Computed edits to a helical minibinder against the SufE surface of an Opitutaceae bacterium

The target is the Fe-S metabolism protein SufE from Opitutaceae, a family member of the proteins that help supply sulfur for iron-sulfur cluster assembly. The site considered here poses a mixed chemical problem. Most of it is helical and charged, with arginines and acidic residues set close together, so a side chain that attracts one neighbor may repel the next. Between these charges lie a few greasy residues and some small alanines. A binder has to answer both signs of charge and also cover the greasy part. Every structure and every outcome described below is a model's prediction, and nothing here has been measured in an experiment.

Target sequence: MTVASKQARLVEDLGIIENAQERLAAVVDRARRLPPLGESERVEANRVTACVSAVWIVAARGDGGRLRLRSDADSPLVRGLVALLCEVYDGATPEDAAATEPDVLEQLGLLRDLTPTRRNGLAGARARIRELAAGLAG

The binder is an 85-residue helical minibinder, and the edits below are made to it alone.

Starting binder sequence: SEAAREEAALAEFQEQFKLVARQAERYARSGDPGDRAELLRLVGEFLELLPTMEEIARKSPEMAERADLVERTLKRILGKQGIYF

On the target, the basic residues of the site include R9, R30, R32 and R33, the acidic ones E12, D13, E18, E22, D29 and E87, and the greasy ones L14, I16 and I17. The starting binder meets them with its first and third helices. From helix 1, binder F17 lies over target I16 and I17, K18 also rests on I16, and E25 hydrogen-bonds to N19. From helix 3, T73 covers I17 and K80 forms a salt bridge with E22. The other contacts are introduced as each position comes up. Each step is compared with the baseline, the best design so far, and an edit is kept only if it is predicted to beat that baseline.

Step 1 makes two edits in helix 3 of the binder, R66→K and L69→Y. R66 forms a salt bridge with target D13 and lies against R9 and D13, with its positive charge close to that of R9. L69 packs against D13 and L14. Binding verdict, R66→K with L69→Y in the binder: predicted to worsen, by a large margin. The baseline is unchanged. The model gives no trustworthy placement for the variant, so its new contacts cannot be read. Lysine keeps the positive charge, while tyrosine is larger and more polar than leucine and may fit less well against L14, but the two edits are not separated.

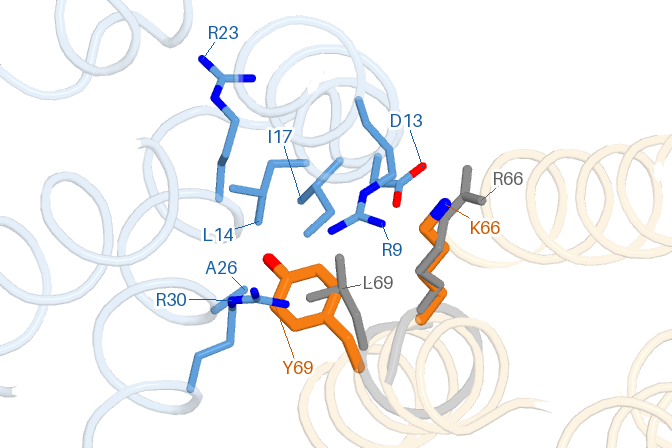
Close-up of binder edits R66→K and L69→Y, laid onto the earlier design's pose, with the old side chains in gray, the new ones in orange and target residues, including R9, D13 and L14, in blue. Only one of the repeated predictions is pictured each time, with dashes for its possible hydrogen bonds; the discussion ignores those that don't recur across predictions.

Step 2 is M53→L, in helix 2 of the binder. M53 has no steady contact with the target. Think of M53→L as a predicted downgrade to binding, and a large one. The baseline stays. L53 does not touch the target either, though the hydrogen bond from binder Q14 to target D13 disappears. The contacts do not explain why so modest a swap, one greasy side chain for another, should cost so much.

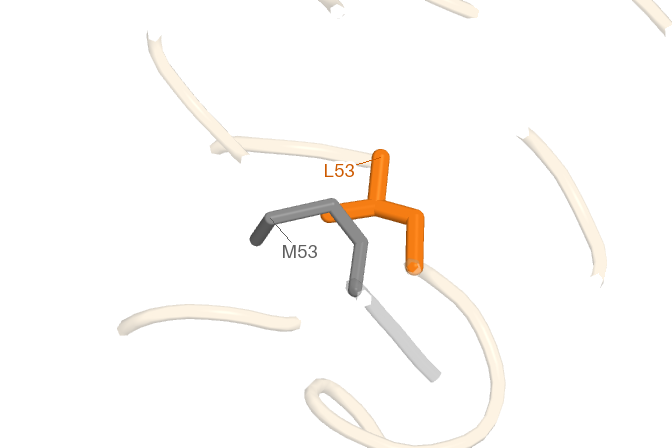
Close-up of binder edit M53→L, where no target residue is close enough to be drawn.

Step 3 is I77→H, in helix 3. I77 packs against target E22. Within the binder, the I77→H change is predicted to decrease its affinity for the target greatly. The edit is not carried forward. The complex is no longer modelled with confidence, which leaves the contacts of H77 unknown. Histidine is more polar than isoleucine, so a loss of greasy packing is a plausible cause.

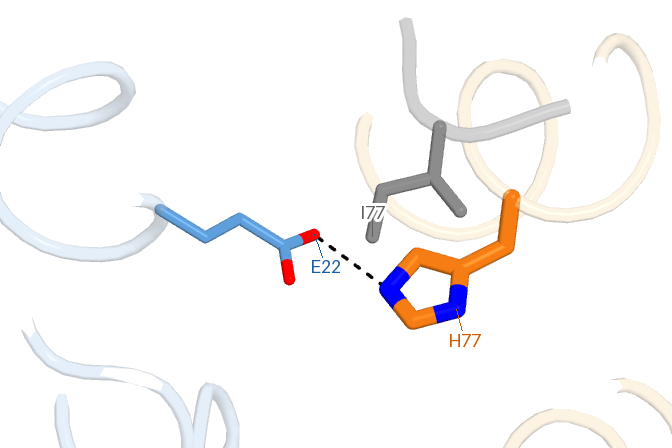
Close-up of binder edit I77→H beside target residue E22.

Step 4 pairs R22→E in helix 1 with R76→K in helix 3. R22 forms a salt bridge with target E18. R76 forms one with E22 and also packs on A25. Variant R22→E, R76→K: predicted target affinity versus the baseline, far lower. The baseline holds. No reliable pose emerges. R76→K preserves charge, whereas R22→E reverses it and would set an acid near the acidic E18, so repulsion there is a likely contributor, although the pair was tried only together.

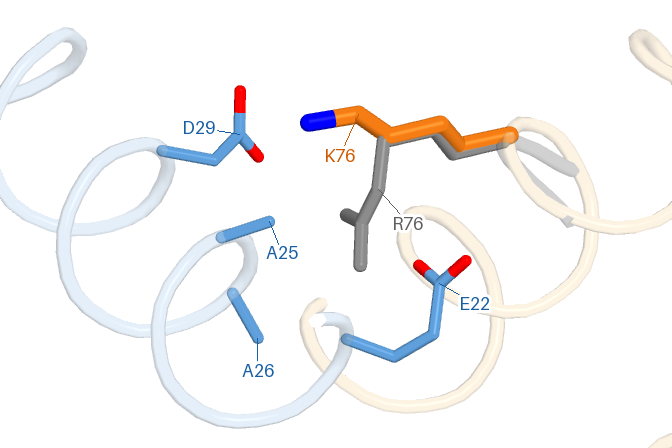
Close-up of binder edit R76→K, laid onto the earlier design's pose, with target residues E22, A25, A26 and D29.

Step 5 is R72→I, in helix 3. R72 forms a salt bridge with target D29 and packs on R33, whose positive charge is close to its own. Binding verdict, R72→I in the binder: predicted to hold steady. With no gain, the edit is dropped. I72 still packs on R33 but has no salt bridge to D29. Losing that attraction may be offset by removing the like charge beside R33.

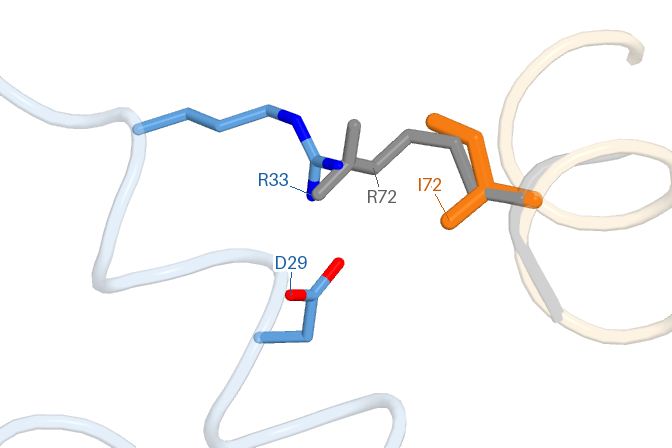
Close-up of binder edit R72→I with target residues D29 and R33.

Step 6 makes four edits at once, Q14→P, F17→P and E25→Q in helix 1 and E62→L in helix 3. Q14 hydrogen-bonds to target D13 and packs on I16, F17 covers I16 and I17, E25 hydrogen-bonds to N19, and E62 forms a salt bridge with R9. Think of this set as a predicted downgrade to binding, again a large one. The baseline remains in place. The model cannot settle on a pose. Proline disfavors the middle of a helix, and two of them in helix 1 probably disturb it, but the shares of the four edits cannot be told apart.

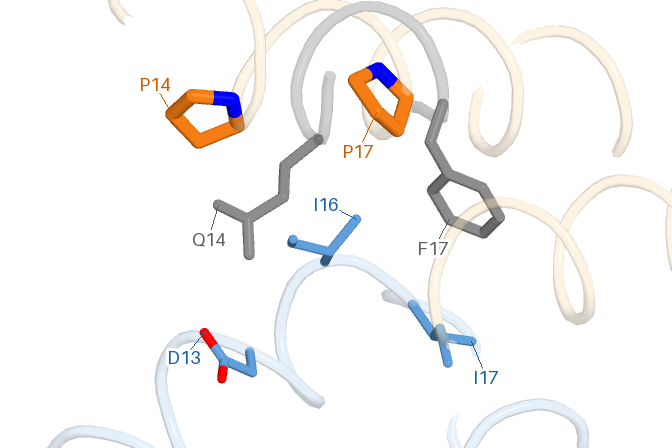
Close-up of binder edits Q14→P and F17→P with target residues D13, I16 and I17.

Step 7 combines L40→R in helix 2 with E65→D in helix 3. L40 has no steady contact with the target, and E65 sits near E87, acid beside acid. Within the binder, the L40→R and E65→D changes together are predicted to increase its affinity for the target. This variant becomes the baseline. D65 now forms a salt bridge with target R30, although E87 is still close, while R40 touches nothing on the target. The new pairing of opposite charges is a likely reason, but the step does not isolate it.

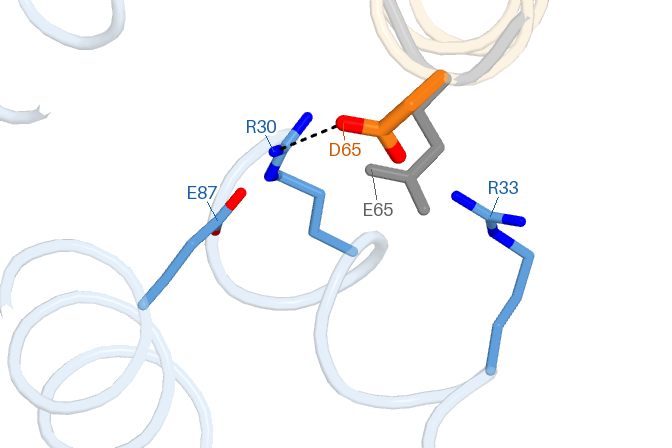
Close-up of binder edit E65→D with target residues R30, R33 and E87.

Step 8 pairs Q14→M in helix 1 with R76→W in helix 3. In the present baseline Q14 still hydrogen-bonds to target D13 and packs on I16, while R76 packs on A25. Variant Q14→M, R76→W: predicted target affinity versus the baseline, far lower. It is set aside. Confidence in the modelled complex is lost. Both edits trade a polar side chain for a greasy one, which may suit this charged surface poorly, though neither was tested alone.

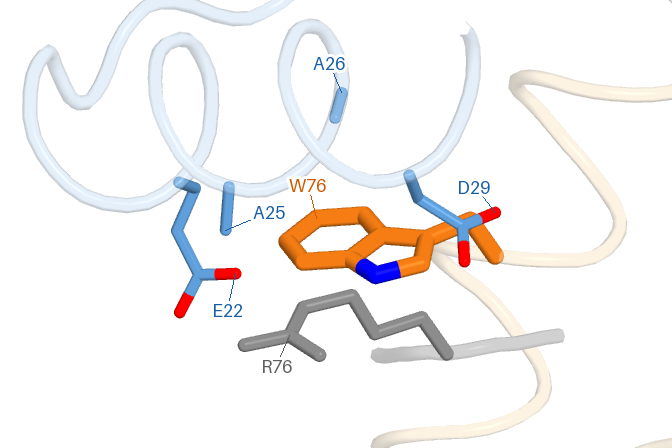
Close-up of binder edit R76→W with target residues E22, A25, A26 and D29.

Step 9 is V70→F, in helix 3. V70 makes only marginal contact with target I16. Binding verdict, V70→F in the binder: predicted to improve. F70 enters the baseline. It packs on both D13 and I16, and the neighboring binder L69 now reaches I17 as well. Phenylalanine is larger than valine, so it probably covers more of the greasy surface.

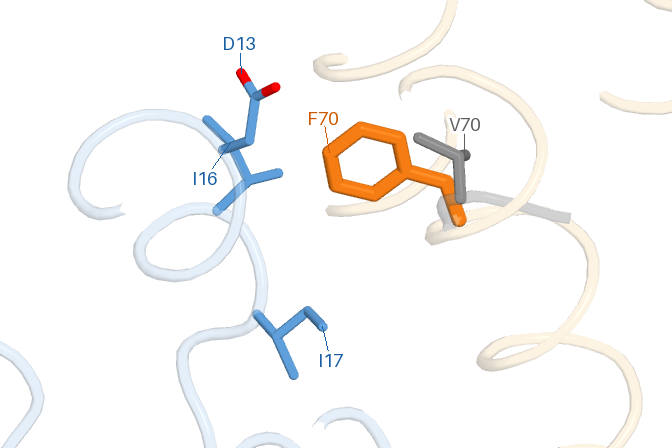
Close-up of binder edit V70→F with target residues D13, I16 and I17.

Step 10 is D68→E, in helix 3. D68 forms a salt bridge with target R33. Think of D68→E as a predicted neutral edit for binding. The baseline keeps D68. E68 retains the salt bridge and also packs on R33. The two acids carry the same charge, which fits the lack of change.

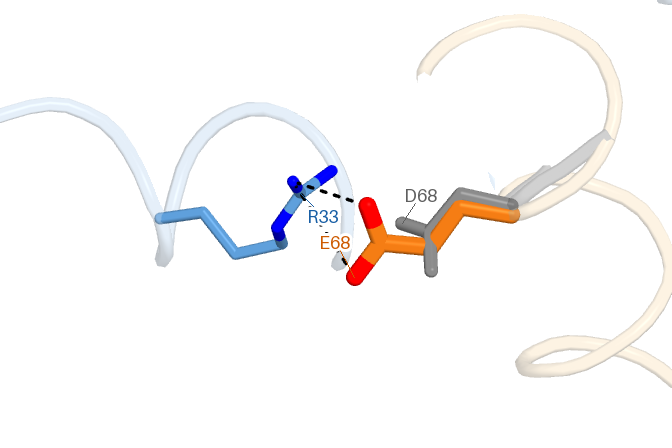
Close-up of binder edit D68→E with target residue R33.

Step 11 is F17→I, in helix 1. F17 packs on target I16 and I17. Within the binder, the F17→I change is predicted to decrease its affinity for the target, and by a large amount. F17 stays. The variant has no dependable pose from which to read contacts. Isoleucine is greasy too, but it is smaller and lacks the aromatic ring, so it may cover the two isoleucines less fully.

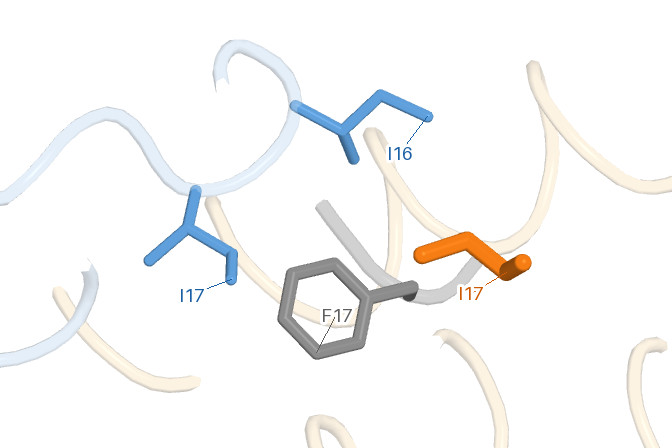
Close-up of binder edit F17→I with target residues I16 and I17.

Step 12 makes four edits in helix 1, E2→R, F13→Y, Q14→K and E15→R. Of the old residues, only Q14 touches the target, with its hydrogen bond to D13 and its packing on I16. Variant E2→R, F13→Y, Q14→K, E15→R: predicted target affinity versus the baseline, higher. All four edits pass into the baseline. K14 forms salt bridges with target E12 and D13 and packs on D13 and I16, while R2, Y13 and R15 make no steady contact. A positive charge facing two acids is a reasonable explanation, but the other three edits may contribute.

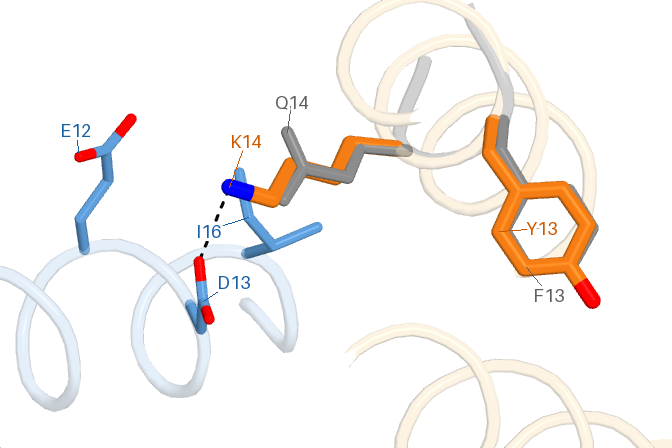
Close-up of binder edits Q14→K and F13→Y with target residues E12, D13 and I16.

Step 13 pairs R22→L in helix 1 with E62→Q in helix 3. R22 forms a salt bridge with target E18, and E62 forms one with R9. Binding verdict, R22→L with E62→Q in the binder: predicted to worsen. The baseline does not move. L22 has no steady contact, and Q62 only grazes R9. Binder K18 picks up a salt bridge with E18, which evidently does not make up the difference. Both edits remove a charge that had an opposite partner, a probable cause that cannot be assigned to one position.

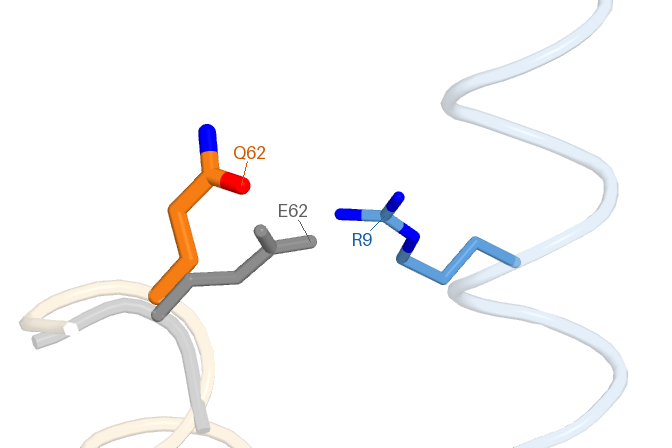
Close-up of binder edit E62→Q with target residue R9.

Step 14 is F17→M, in helix 1, again at the residue that packs on target I16 and I17. Think of F17→M as a predicted downgrade to binding, and a large one. F17 is retained. M17 has only slight contact with the two isoleucines, and nearby contacts thin out too, with K14 no longer packing on D13 and L69 no longer reaching I17. Methionine is greasy but not aromatic, which suggests that greasiness alone is not enough here.

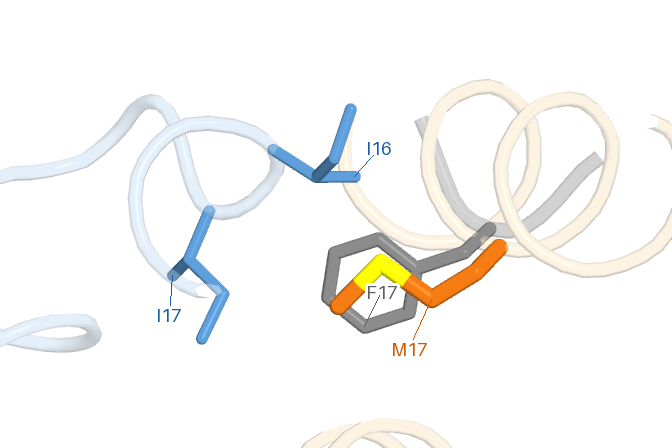
Close-up of binder edit F17→M with target residues I16 and I17.

Step 15 is E62→S, in helix 3. E62 forms a salt bridge with target R9. Within the binder, the E62→S change is not predicted to alter its affinity for the target. E62 is kept. S62 replaces the salt bridge with a hydrogen bond to R9, so a small polar side chain seems able to serve in place of the acid.

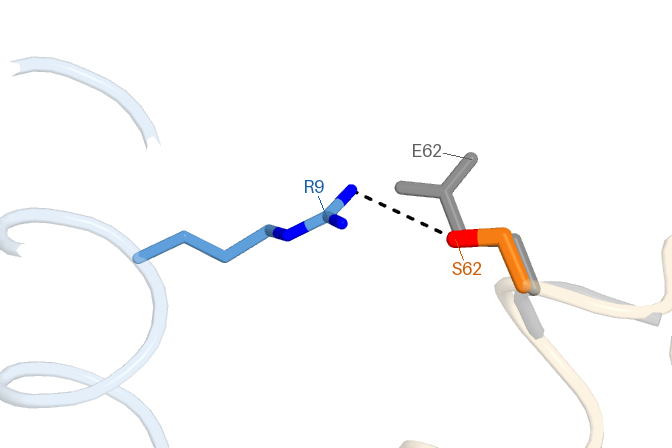
Close-up of binder edit E62→S with target residue R9.

Step 16 pairs F17→M in helix 1 with L69→M in helix 3. F17 packs on target I16 and I17, and L69 on D13, L14, I17 and R30. Variant F17→M, L69→M: predicted target affinity versus the baseline, far lower. Neither edit is kept. M17 again has only slight contact with the isoleucines, and M69 loses I17 while keeping its other three partners. F17→M alone already gives a large predicted loss, so the effect of L69→M remains unknown.

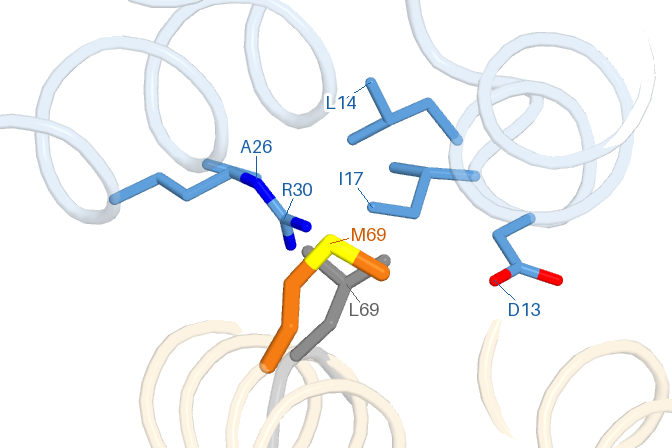
Close-up of binder edit L69→M with target residues D13, L14, I17, A26 and R30.

Step 17 is E62→D, in helix 3, at the residue paired with target R9. Binding verdict, E62→D in the binder: predicted to hold steady. The baseline is left as it was. D62 forms the same salt bridge with R9, as might be expected of a shorter acid with the same charge.

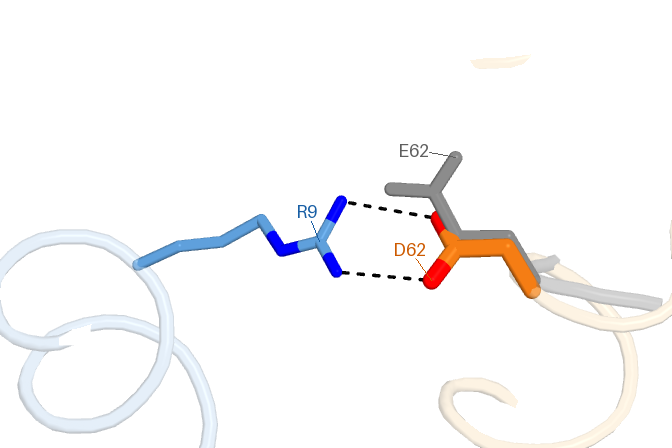
Close-up of binder edit E62→D with target residue R9.

The best design overall is therefore the baseline set at step 12. It differs from the starting binder by E2→R, F13→Y, Q14→K, E15→R, L40→R, E65→D and V70→F, and its predicted binding is far better than that of the start.

Final binder sequence: SRAAREEAALAEYKRQFKLVARQAERYARSGDPGDRAELRRLVGEFLELLPTMEEIARKSPEMADRADLFERTLKRILGKQGIYF

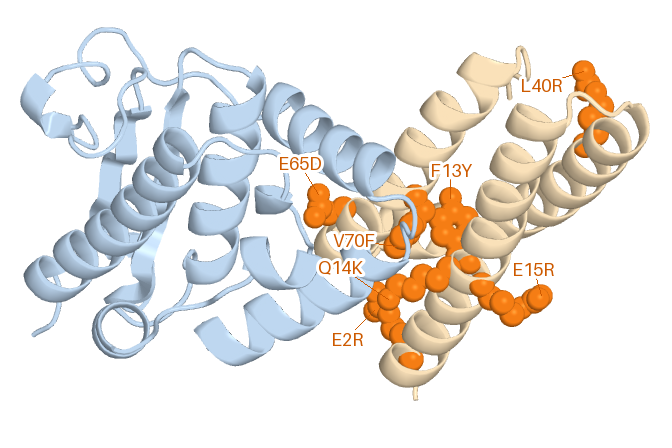
The whole final complex, with the target in pale blue, the binder in pale orange and the side chains that differ from the start as orange spheres.

Taken together, the predictions favor a binder that covers the target's greasy strip with aromatic side chains and sets charges opposite their counterparts around it. Position 17 gives the clearest lesson. Phenylalanine there covers target I16 and I17, and isoleucine and methionine, each tried alone, are both predicted to be far worse. Phenylalanine at 70 adds to the same greasy contact and is favored over valine. Isoleucine at 77 is favored over histidine. Leucine at 69 makes broad contact, but its replacements came only alongside other edits, so its own weight is uncertain.

Among the charged positions, a lysine at 14 facing target E12 and D13 and an aspartate at 65 facing R30 both belong to the best design, though each arrived with other edits. Arginine at 22, facing E18, is worth keeping on present evidence, since both variants that lost it were predicted to be worse, again in company. The same caution applies to R66 and R76. Other positions are more forgiving. Near R9, position 62 accepts glutamate, aspartate or serine; near R33, position 68 accepts either acid; and position 72 accepts arginine or isoleucine.

What the predictions advise against is replacing F17 with a non-aromatic side chain, putting a polar histidine at 77, and, with less certainty, placing an acid at 22 near E18 or prolines within helix 1. M53 is also best left alone, although it touches nothing on the target and its contacts offer no reason why.